The target was an Lrp/AsnC family transcriptional regulator.

Target sequence: MRLAYVLINCDIGKETAVLEELRRTQGVVEAHLLYGVYDVIAKVVGSSDEELRTIVVERIRRIPGVRHTLTMPVVE

Starting nanobody (VHH), numbered sequentially along the chain: EVQLVESGGGLVQPGGSLRLSCAASGFTFSIYAMSWVRQAPGKGLEWVAVIDDGGELTDYVDSVKGRFTISRDNAKKSLYLQMNSLRAEDTAVYYCARVVVSGRYGERVIFDVRGQGTLVTVSS

Co-folded model of the target and the binder:
């Protein structure tokens, strides 16, 4: 059971649409808008680091309007 | 077992260049942001540079901007630091570090794994 936070930068004006898609994405358990350099944060849960990679690379980064992501795996 | 192994350090004159390498094993390298940190003799650890897991975003401590370039190759599980225009104050042991977070909202940034380091000495 592995957890990561993913910081997401969106195309201008796509923040709400990306947020809505994140909330429908398998593996994404929370998503919130941010103030600052990044637009959205997602809390991601998978069974392994490889599943976390699949969620980020194959699902989150493929959402229309996602420009960049930063993955921050959690220790605990 | 998670390992980070630094190499490429050595003795160089001011104005010179070195390229540091870090070989990673035992973990999914491609989902971790990575950092270079350094420790000058008798001093504490100083953050030098960071690169995101995809290799697209980088940042540097002000004293090395324009002189150092961090990069990575996720297929080779390797992290690099190109160091140009070296100065005496760059003398330190350089460590490759894996970046993780903790806290309720990931607000604490931690270097949870680092290697043994590679020594860079800049001296005339």
């Amino acid at each position: 059971m592995r957890l990561a936070y993913v910081l997401i930068n969106c195309d201008i004006g796509k923040e709400t649409a990306v947020l809505e898609e994140l909330r429908r994405t398998q593996g994404v358990v929370e998503a919130h808008l941010l103030y600052g350099v990044y637009d959205v944060i997602a809390k991601v849960v998978g069974s392994s680091d490889e599943e976390l990679r699949t969620i980020v690379v194959e699902r989150i980064r493929r959402i229309p309007g996602v420009r960049h992501t930063l993955t921050m795996p959690v220790v605990e | 077992e998670v390992q980070l192994v630094e190499s490429g350090g050595g003795l160089v004159q001011p104005g010179g260049s070195l390229r540091l390498s870090c070989a990673a094993s035992g973990f999914t390298f491609s989902i971790y942001a990575m950092s270079w940190v350094r420790q000058a003799p008798g001093k504490g650890l100083e953050w030098v540079a960071v690169i995101d897991d995809g290799g697209e975003l980088t940042d540097y401590v002000d004293s090395v901007k324009g002189r150092f370039t961090i990069s990575r190759d996720n297929a080779k599980k390797s992290l690099y630091l190109q160091m140009n225009s070296l100065r005496a104050e760059d003398t330190a042991v350089y460590y490759c570090a894996r970046v993780v977070v903790s806290g309720r909202y990931g607000e604490r940034v931690i270097f949870d794994v680092r290697g043994q380091g590679t020594l860079v000495t800049v001296s005339s």

All structures and effects on binding described here were computed, not measured.

E56N+V100F+V101I+Y105L was predicted to bind far worse than the starting design, which served as the reference until a variant bettered it. In the binder's CDR3, V101 had rested against target M72 and V74 and made backbone hydrogen bonds to P73 and V75, while V100 lay against V75. Binder Y105 had only grazed the target, and E56 in CDR2 had hydrogen-bonded to target H68. The variant could not be placed reliably. Larger side chains at 100 and 101 may have disturbed the backbone pairing, but no single mutation could be blamed.

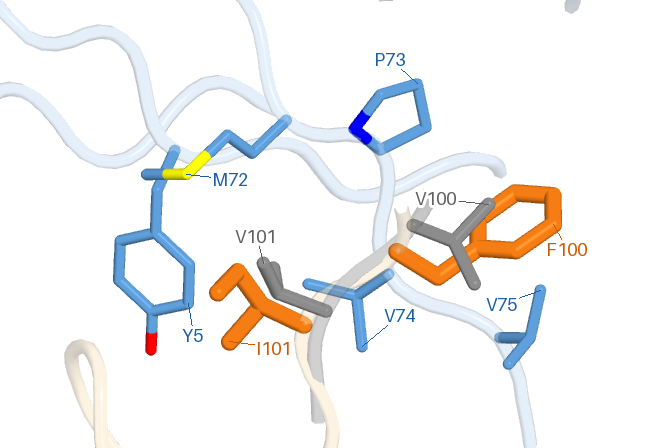
Binder V101I and V100F near target Y5, M72, P73, V74 and V75, with old side chains in gray, new ones in orange and target residues in blue. Each close-up shows one of several predicted models, with close polar atoms joined by dashes; some don't hold up in repeat predictions, and the text doesn't count them.

I31T+L57M left predicted binding about the same and was not kept. Binder I31, in CDR1, had touched target D49, L52, R53 and P73, where a helix meets a strand. Threonine reached only D49, though it hydrogen-bonded to that residue's backbone. In CDR2, M57 kept target Y38 and added H68, while E56 lost its hydrogen bond. Gains elsewhere, including backbone pairing between binder A33 and target T71, may have offset the losses.

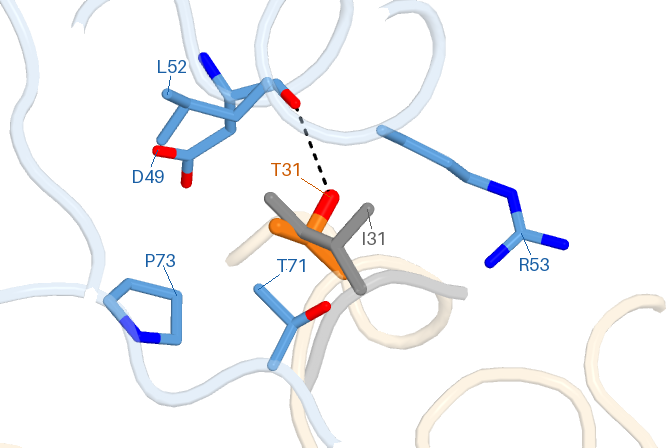
Binder I31T among target D49, L52, R53, T71 and P73.

The calculation strongly disfavored S30E+I31E. Binder S30 had merely brushed target R53, whereas I31 had sat against the nonpolar L52 and P73. No trustworthy complex emerged. A carboxylate at 31 would plausibly be costly to bury there, especially near the target's acidic D49 and E50, although the two mutations were not separated.

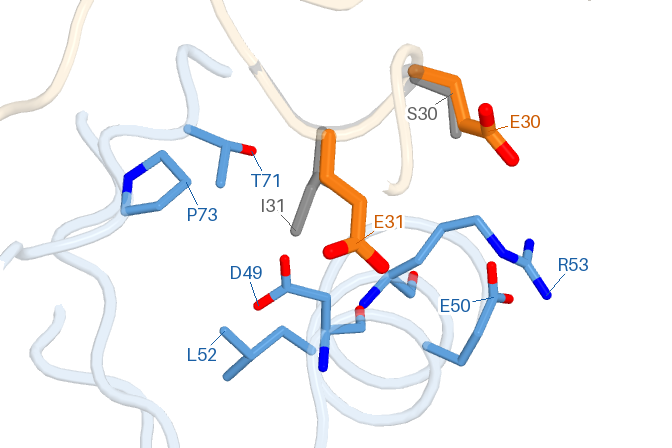
Binder I31E and S30E laid onto the reference pose, beside target D49, E50, L52, R53 and P73.

I31S+G106L was also predicted to bind far worse. Its binding mode was too uncertain to read. Serine would offer little of the nonpolar surface that I31 had presented to the target helix, and leucine could have strained CDR3 where G106 had skimmed target Y5. Either or both might have been responsible.

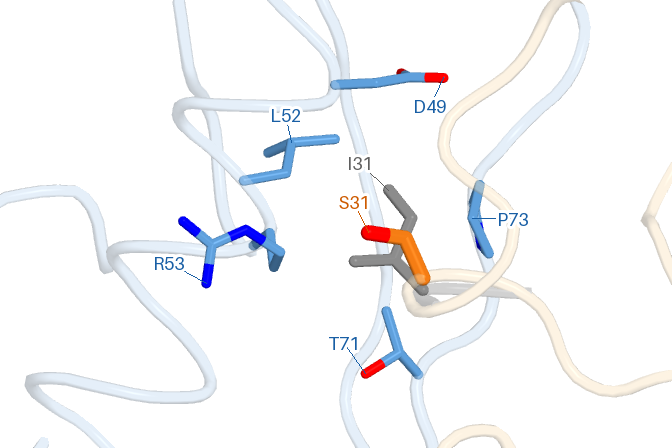
Binder I31S superimposed on the reference pose, with target D49, L52, R53, T71 and P73.

T28L+I31L was favored by the calculation and became the reference. At binder position 28, in CDR1, leucine gave up threonine's hydrogen bond to target E50 but lay across D49, E50 and R53. L31 kept all of isoleucine's partners and also reached target T71, and binder S30 gained a hydrogen bond to R53. Charged side chains have aliphatic stems that a leucine can cover, so broader packing along this helix was a likely source of the gain.

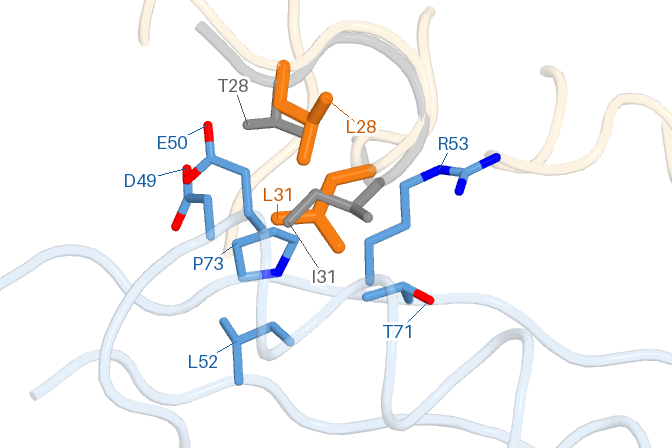
Binder I31L and T28L with target D49, E50, L52, R53, T71 and P73.

Against this new reference, L28H+Y32L was predicted to bind worse. H28 retained only target R53. Binder Y32 had hydrogen-bonded to target R2 and D49, and leucine, with no hydroxyl, kept just the contact with P73. Binder L31 also came away from D49 and L52, and S30 lost its hydrogen bond. New contacts formed with target L70 and T71, but apparently did not repay CDR1's looser hold on the helix.

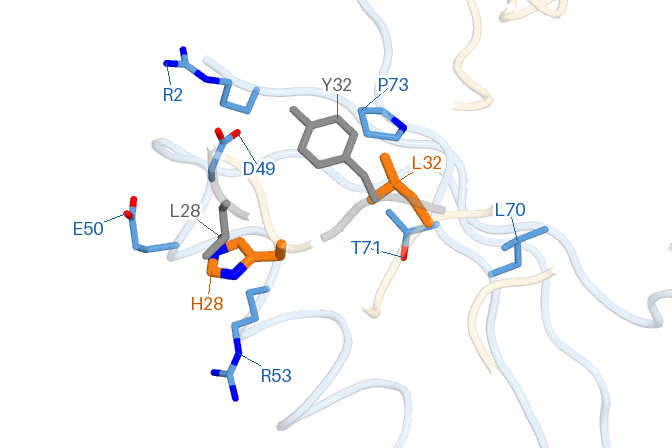
Binder L28H and Y32L near target R2, D49, E50, R53 and P73.

S30W+D53Q+E56Q+Y105R was disfavored as well. Binder D53, in CDR2, had formed a salt bridge with target R61 and hydrogen bonds to both the backbone and side chain of T71. Neutral glutamine still touched T71, but of those polar links it kept only the backbone bond. W30 leaned on target R53 without serine's hydrogen bond, Q56 let go of H68, and R105 found no stable partner. The lost polar interactions offered a reasonable explanation, though their individual shares were unknown.

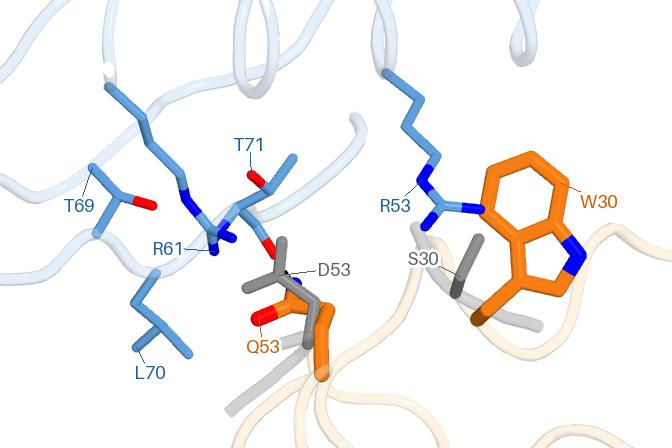
Binder D53Q and S30W with target R53, R61, T69, L70 and T71.

For L28V+L31F+V101Y+I110M, predicted binding was far worse. The binder's two leucines had covered the target helix, V101 had lain against M72 and V74, and I110 in CDR3 had touched V75. With no dependable model of the variant complex, the cause could only be inferred: aromatic rings at 31 and 101 may have been too bulky for sites that had held aliphatic side chains.

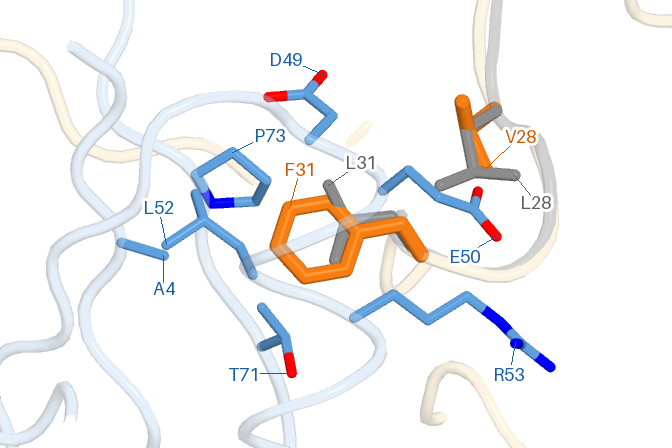
Binder L31F and L28V beside target A4, D49, E50, L52, R53, T71 and P73.

The single reversion L31I was predicted to bind worse. Isoleucine kept target D49, R53 and P73 but lost L52 and T71, and the hydrogen bond from binder S30 to R53 disappeared. This isolated a contribution from L31. Since the two residues are isomers, the preference probably reflected shape, with leucine branching farther from the backbone and spanning helix and strand more easily.

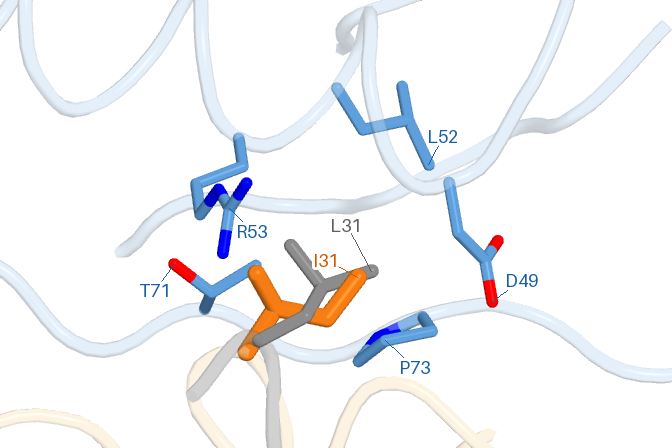
Binder L31I among target D49, L52, R53, T71 and P73.

L31G was heavily disfavored by the calculation. Glycine removed the side chain that had bridged target L52 and P73, and the nanobody no longer had a well-defined position on the target. An unfilled site and a more flexible CDR1 could both have contributed.

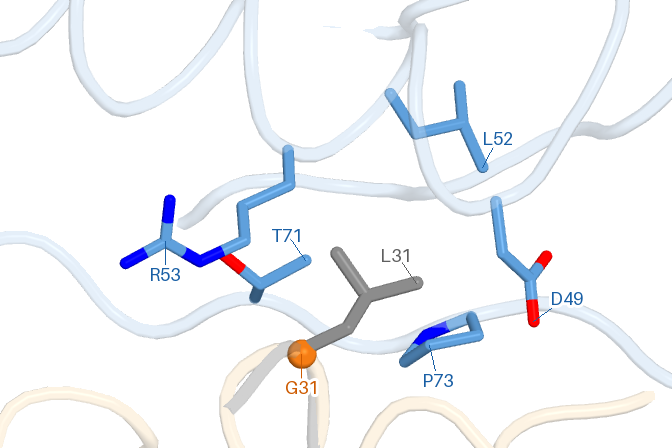
Binder L31G laid onto the reference pose, with target D49, L52, R53, T71 and P73.

L31T, too, was predicted to bind far worse. It gave no credible complex, and a short, polar side chain presumably could not replace leucine's packing. Yet threonine had been tolerated in place of isoleucine when the binder carried T28 and M57. Its cost therefore seemed to depend on the surrounding sequence, in a way the contacts did not resolve.

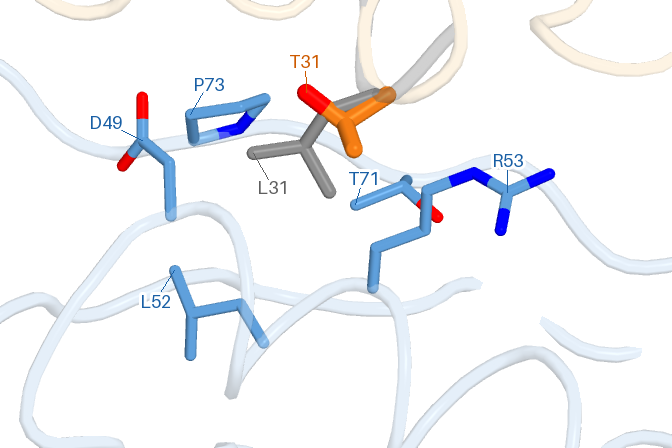
Binder L31T overlaid on the reference pose, next to target D49, L52, R53, T71 and P73.

The calculation disfavored G54D. This CDR2 glycine had scarcely met target R61, whereas aspartate formed a salt bridge with it, and binder S30 added a backbone hydrogen bond with target R53. The contacts thus did not explain the result. Repulsion from the neighboring binder D53, or the loss of glycine's conformational freedom, might have outweighed the new ion pair.

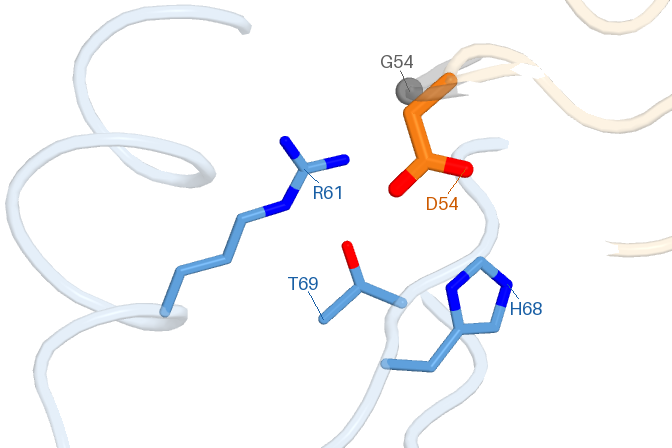
Binder G54D near target R61, H68 and T69.

S30G+D52S was predicted to bind better and replaced the reference. Glycine at 30 surrendered the hydrogen bond to target R53, while serine at 52, in CDR2, lay against target L70 just as aspartate had. No added contact accounted for the gain. One possibility was that a small neutral residue cost less to desolvate beside a leucine than a carboxylate did, but D52S was never tested alone.

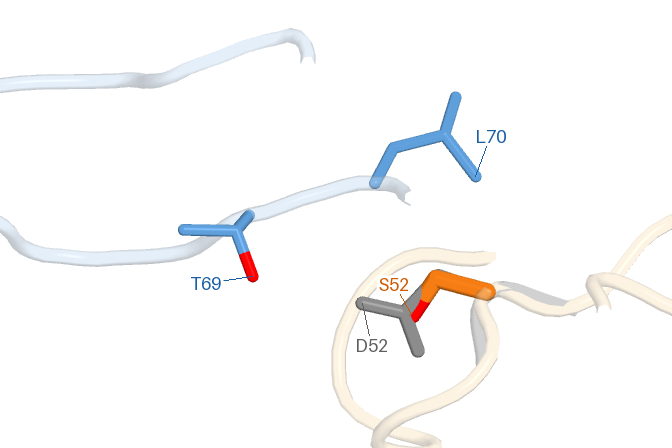
Binder D52S beside target T69 and L70.

With S102I, the nanobody was predicted to bind far better, and the mutation was carried forward. The local change in CDR3 was unremarkable: serine had contacted target E76, and isoleucine only grazed V75. Elsewhere, binder A33 met target L70 and paired with the backbone of T71, and binder V99 reached M72, although E56 lost its hydrogen bond to H68. Beta-branched residues favor an extended backbone, so isoleucine may have acted indirectly, shaping CDR3 and seating the binder more closely along the target strand.

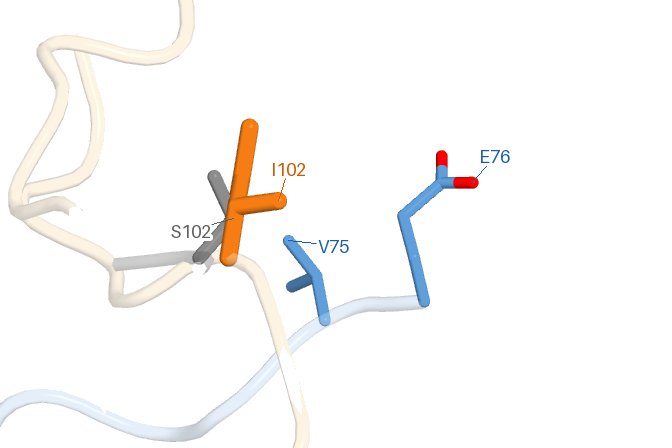
Binder S102I next to target V75 and E76.

G30S+E56S+G103L+E107P was favored over that reference and took its place. The restored S30 regained its hydrogen bond to target R53, and S56 hydrogen-bonded to H68, which glutamate had only been touching. In CDR3, L103 turned a glancing approach into packing against target V74 and a backbone hydrogen bond with E76. P107 settled against target Y5, whereas glutamate had lacked a consistent partner. Backbone hydrogen bonds from binder R104 to target K43 and from binder G106 to Y5 were lost. Added nonpolar contact and a stiffer loop plausibly helped, but the credit belonged to the set.

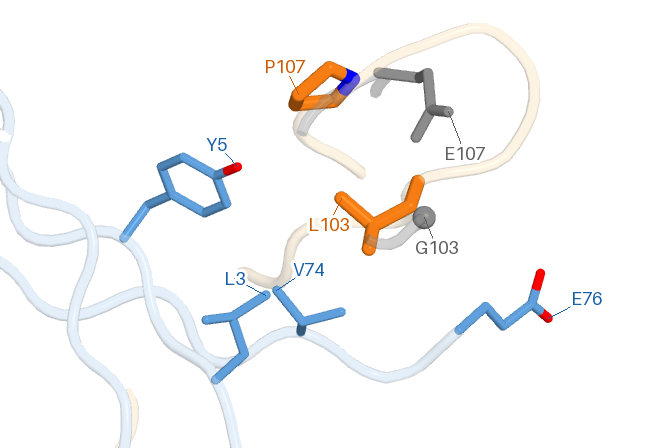
Binder G103L and E107P with target L3, Y5, V74 and E76.

S30Q made no appreciable difference to predicted binding, and the reference kept its serine. Glutamine rested against target R53 instead of hydrogen-bonding to it. Together with the earlier tolerance of glycine, this suggested that the hydrogen bond at binder position 30 was dispensable.

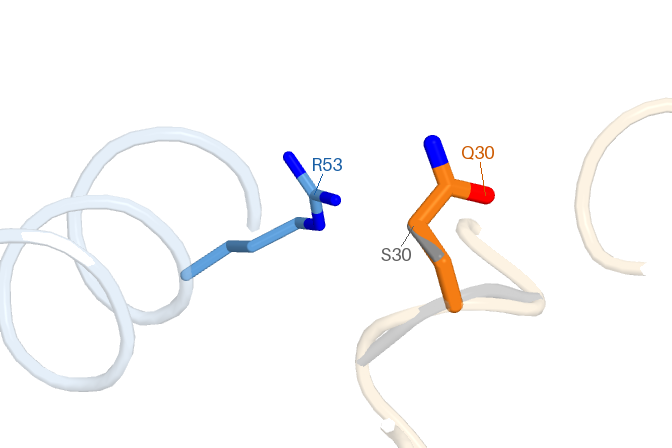
Binder S30Q beside target R53.

The best design overall carried T28L+I31L+D52S+E56S+S102I+G103L+E107P. It was predicted to bind far better than the starting nanobody, and its interface was modelled with confidence.

Final sequence: EVQLVESGGGLVQPGGSLRLSCAASGFLFSLYAMSWVRQAPGKGLEWVAVISDGGSLTDYVDSVKGRFTISRDNAKKSLYLQMNSLRAEDTAVYYCARVVVILRYGPRVIFDVRGQGTLVTVSS

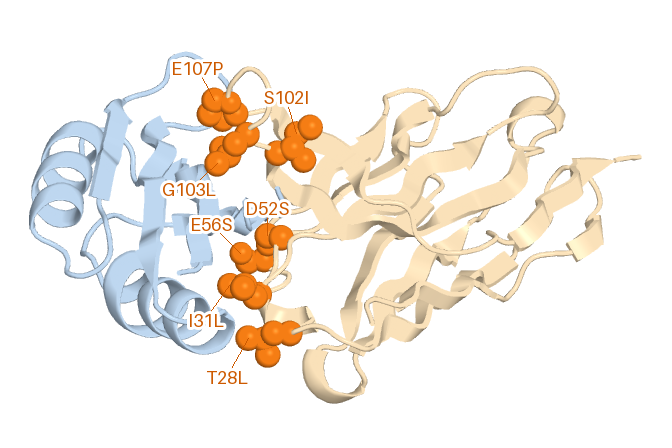
The whole final complex, with the target in pale blue, the binder in pale orange and side chains that differ from the start as orange spheres.

Taken together, the predictions favored a binder that followed the target from L70 to E76 while covering the adjacent helix. Binder A33, V101 and L103 supplied the backbone pairing, with nonpolar side chains at 99, 100, 101, 103 and 107 against target M72, V74, V75 and Y5. Isoleucine at 102 gave the clearest single predicted gain despite little direct contact. On the helix, the calculation preferred leucine at binder position 31, accompanied by leucine at 28, with tyrosine retained at 32 and more latitude at 30. In CDR2 it favored designs with aspartate at 53 facing target R61 and T71, glycine at 54, and small neutral residues at 52 and 56.

The predictions argued against shrinking binder L31 or adding an acid at 54, even one that formed a salt bridge. Less directly, since these mutations came in combinations, they also argued against a charge at 31, the loss of the charge at 53, and aromatic bulk at 31, 100 or 101.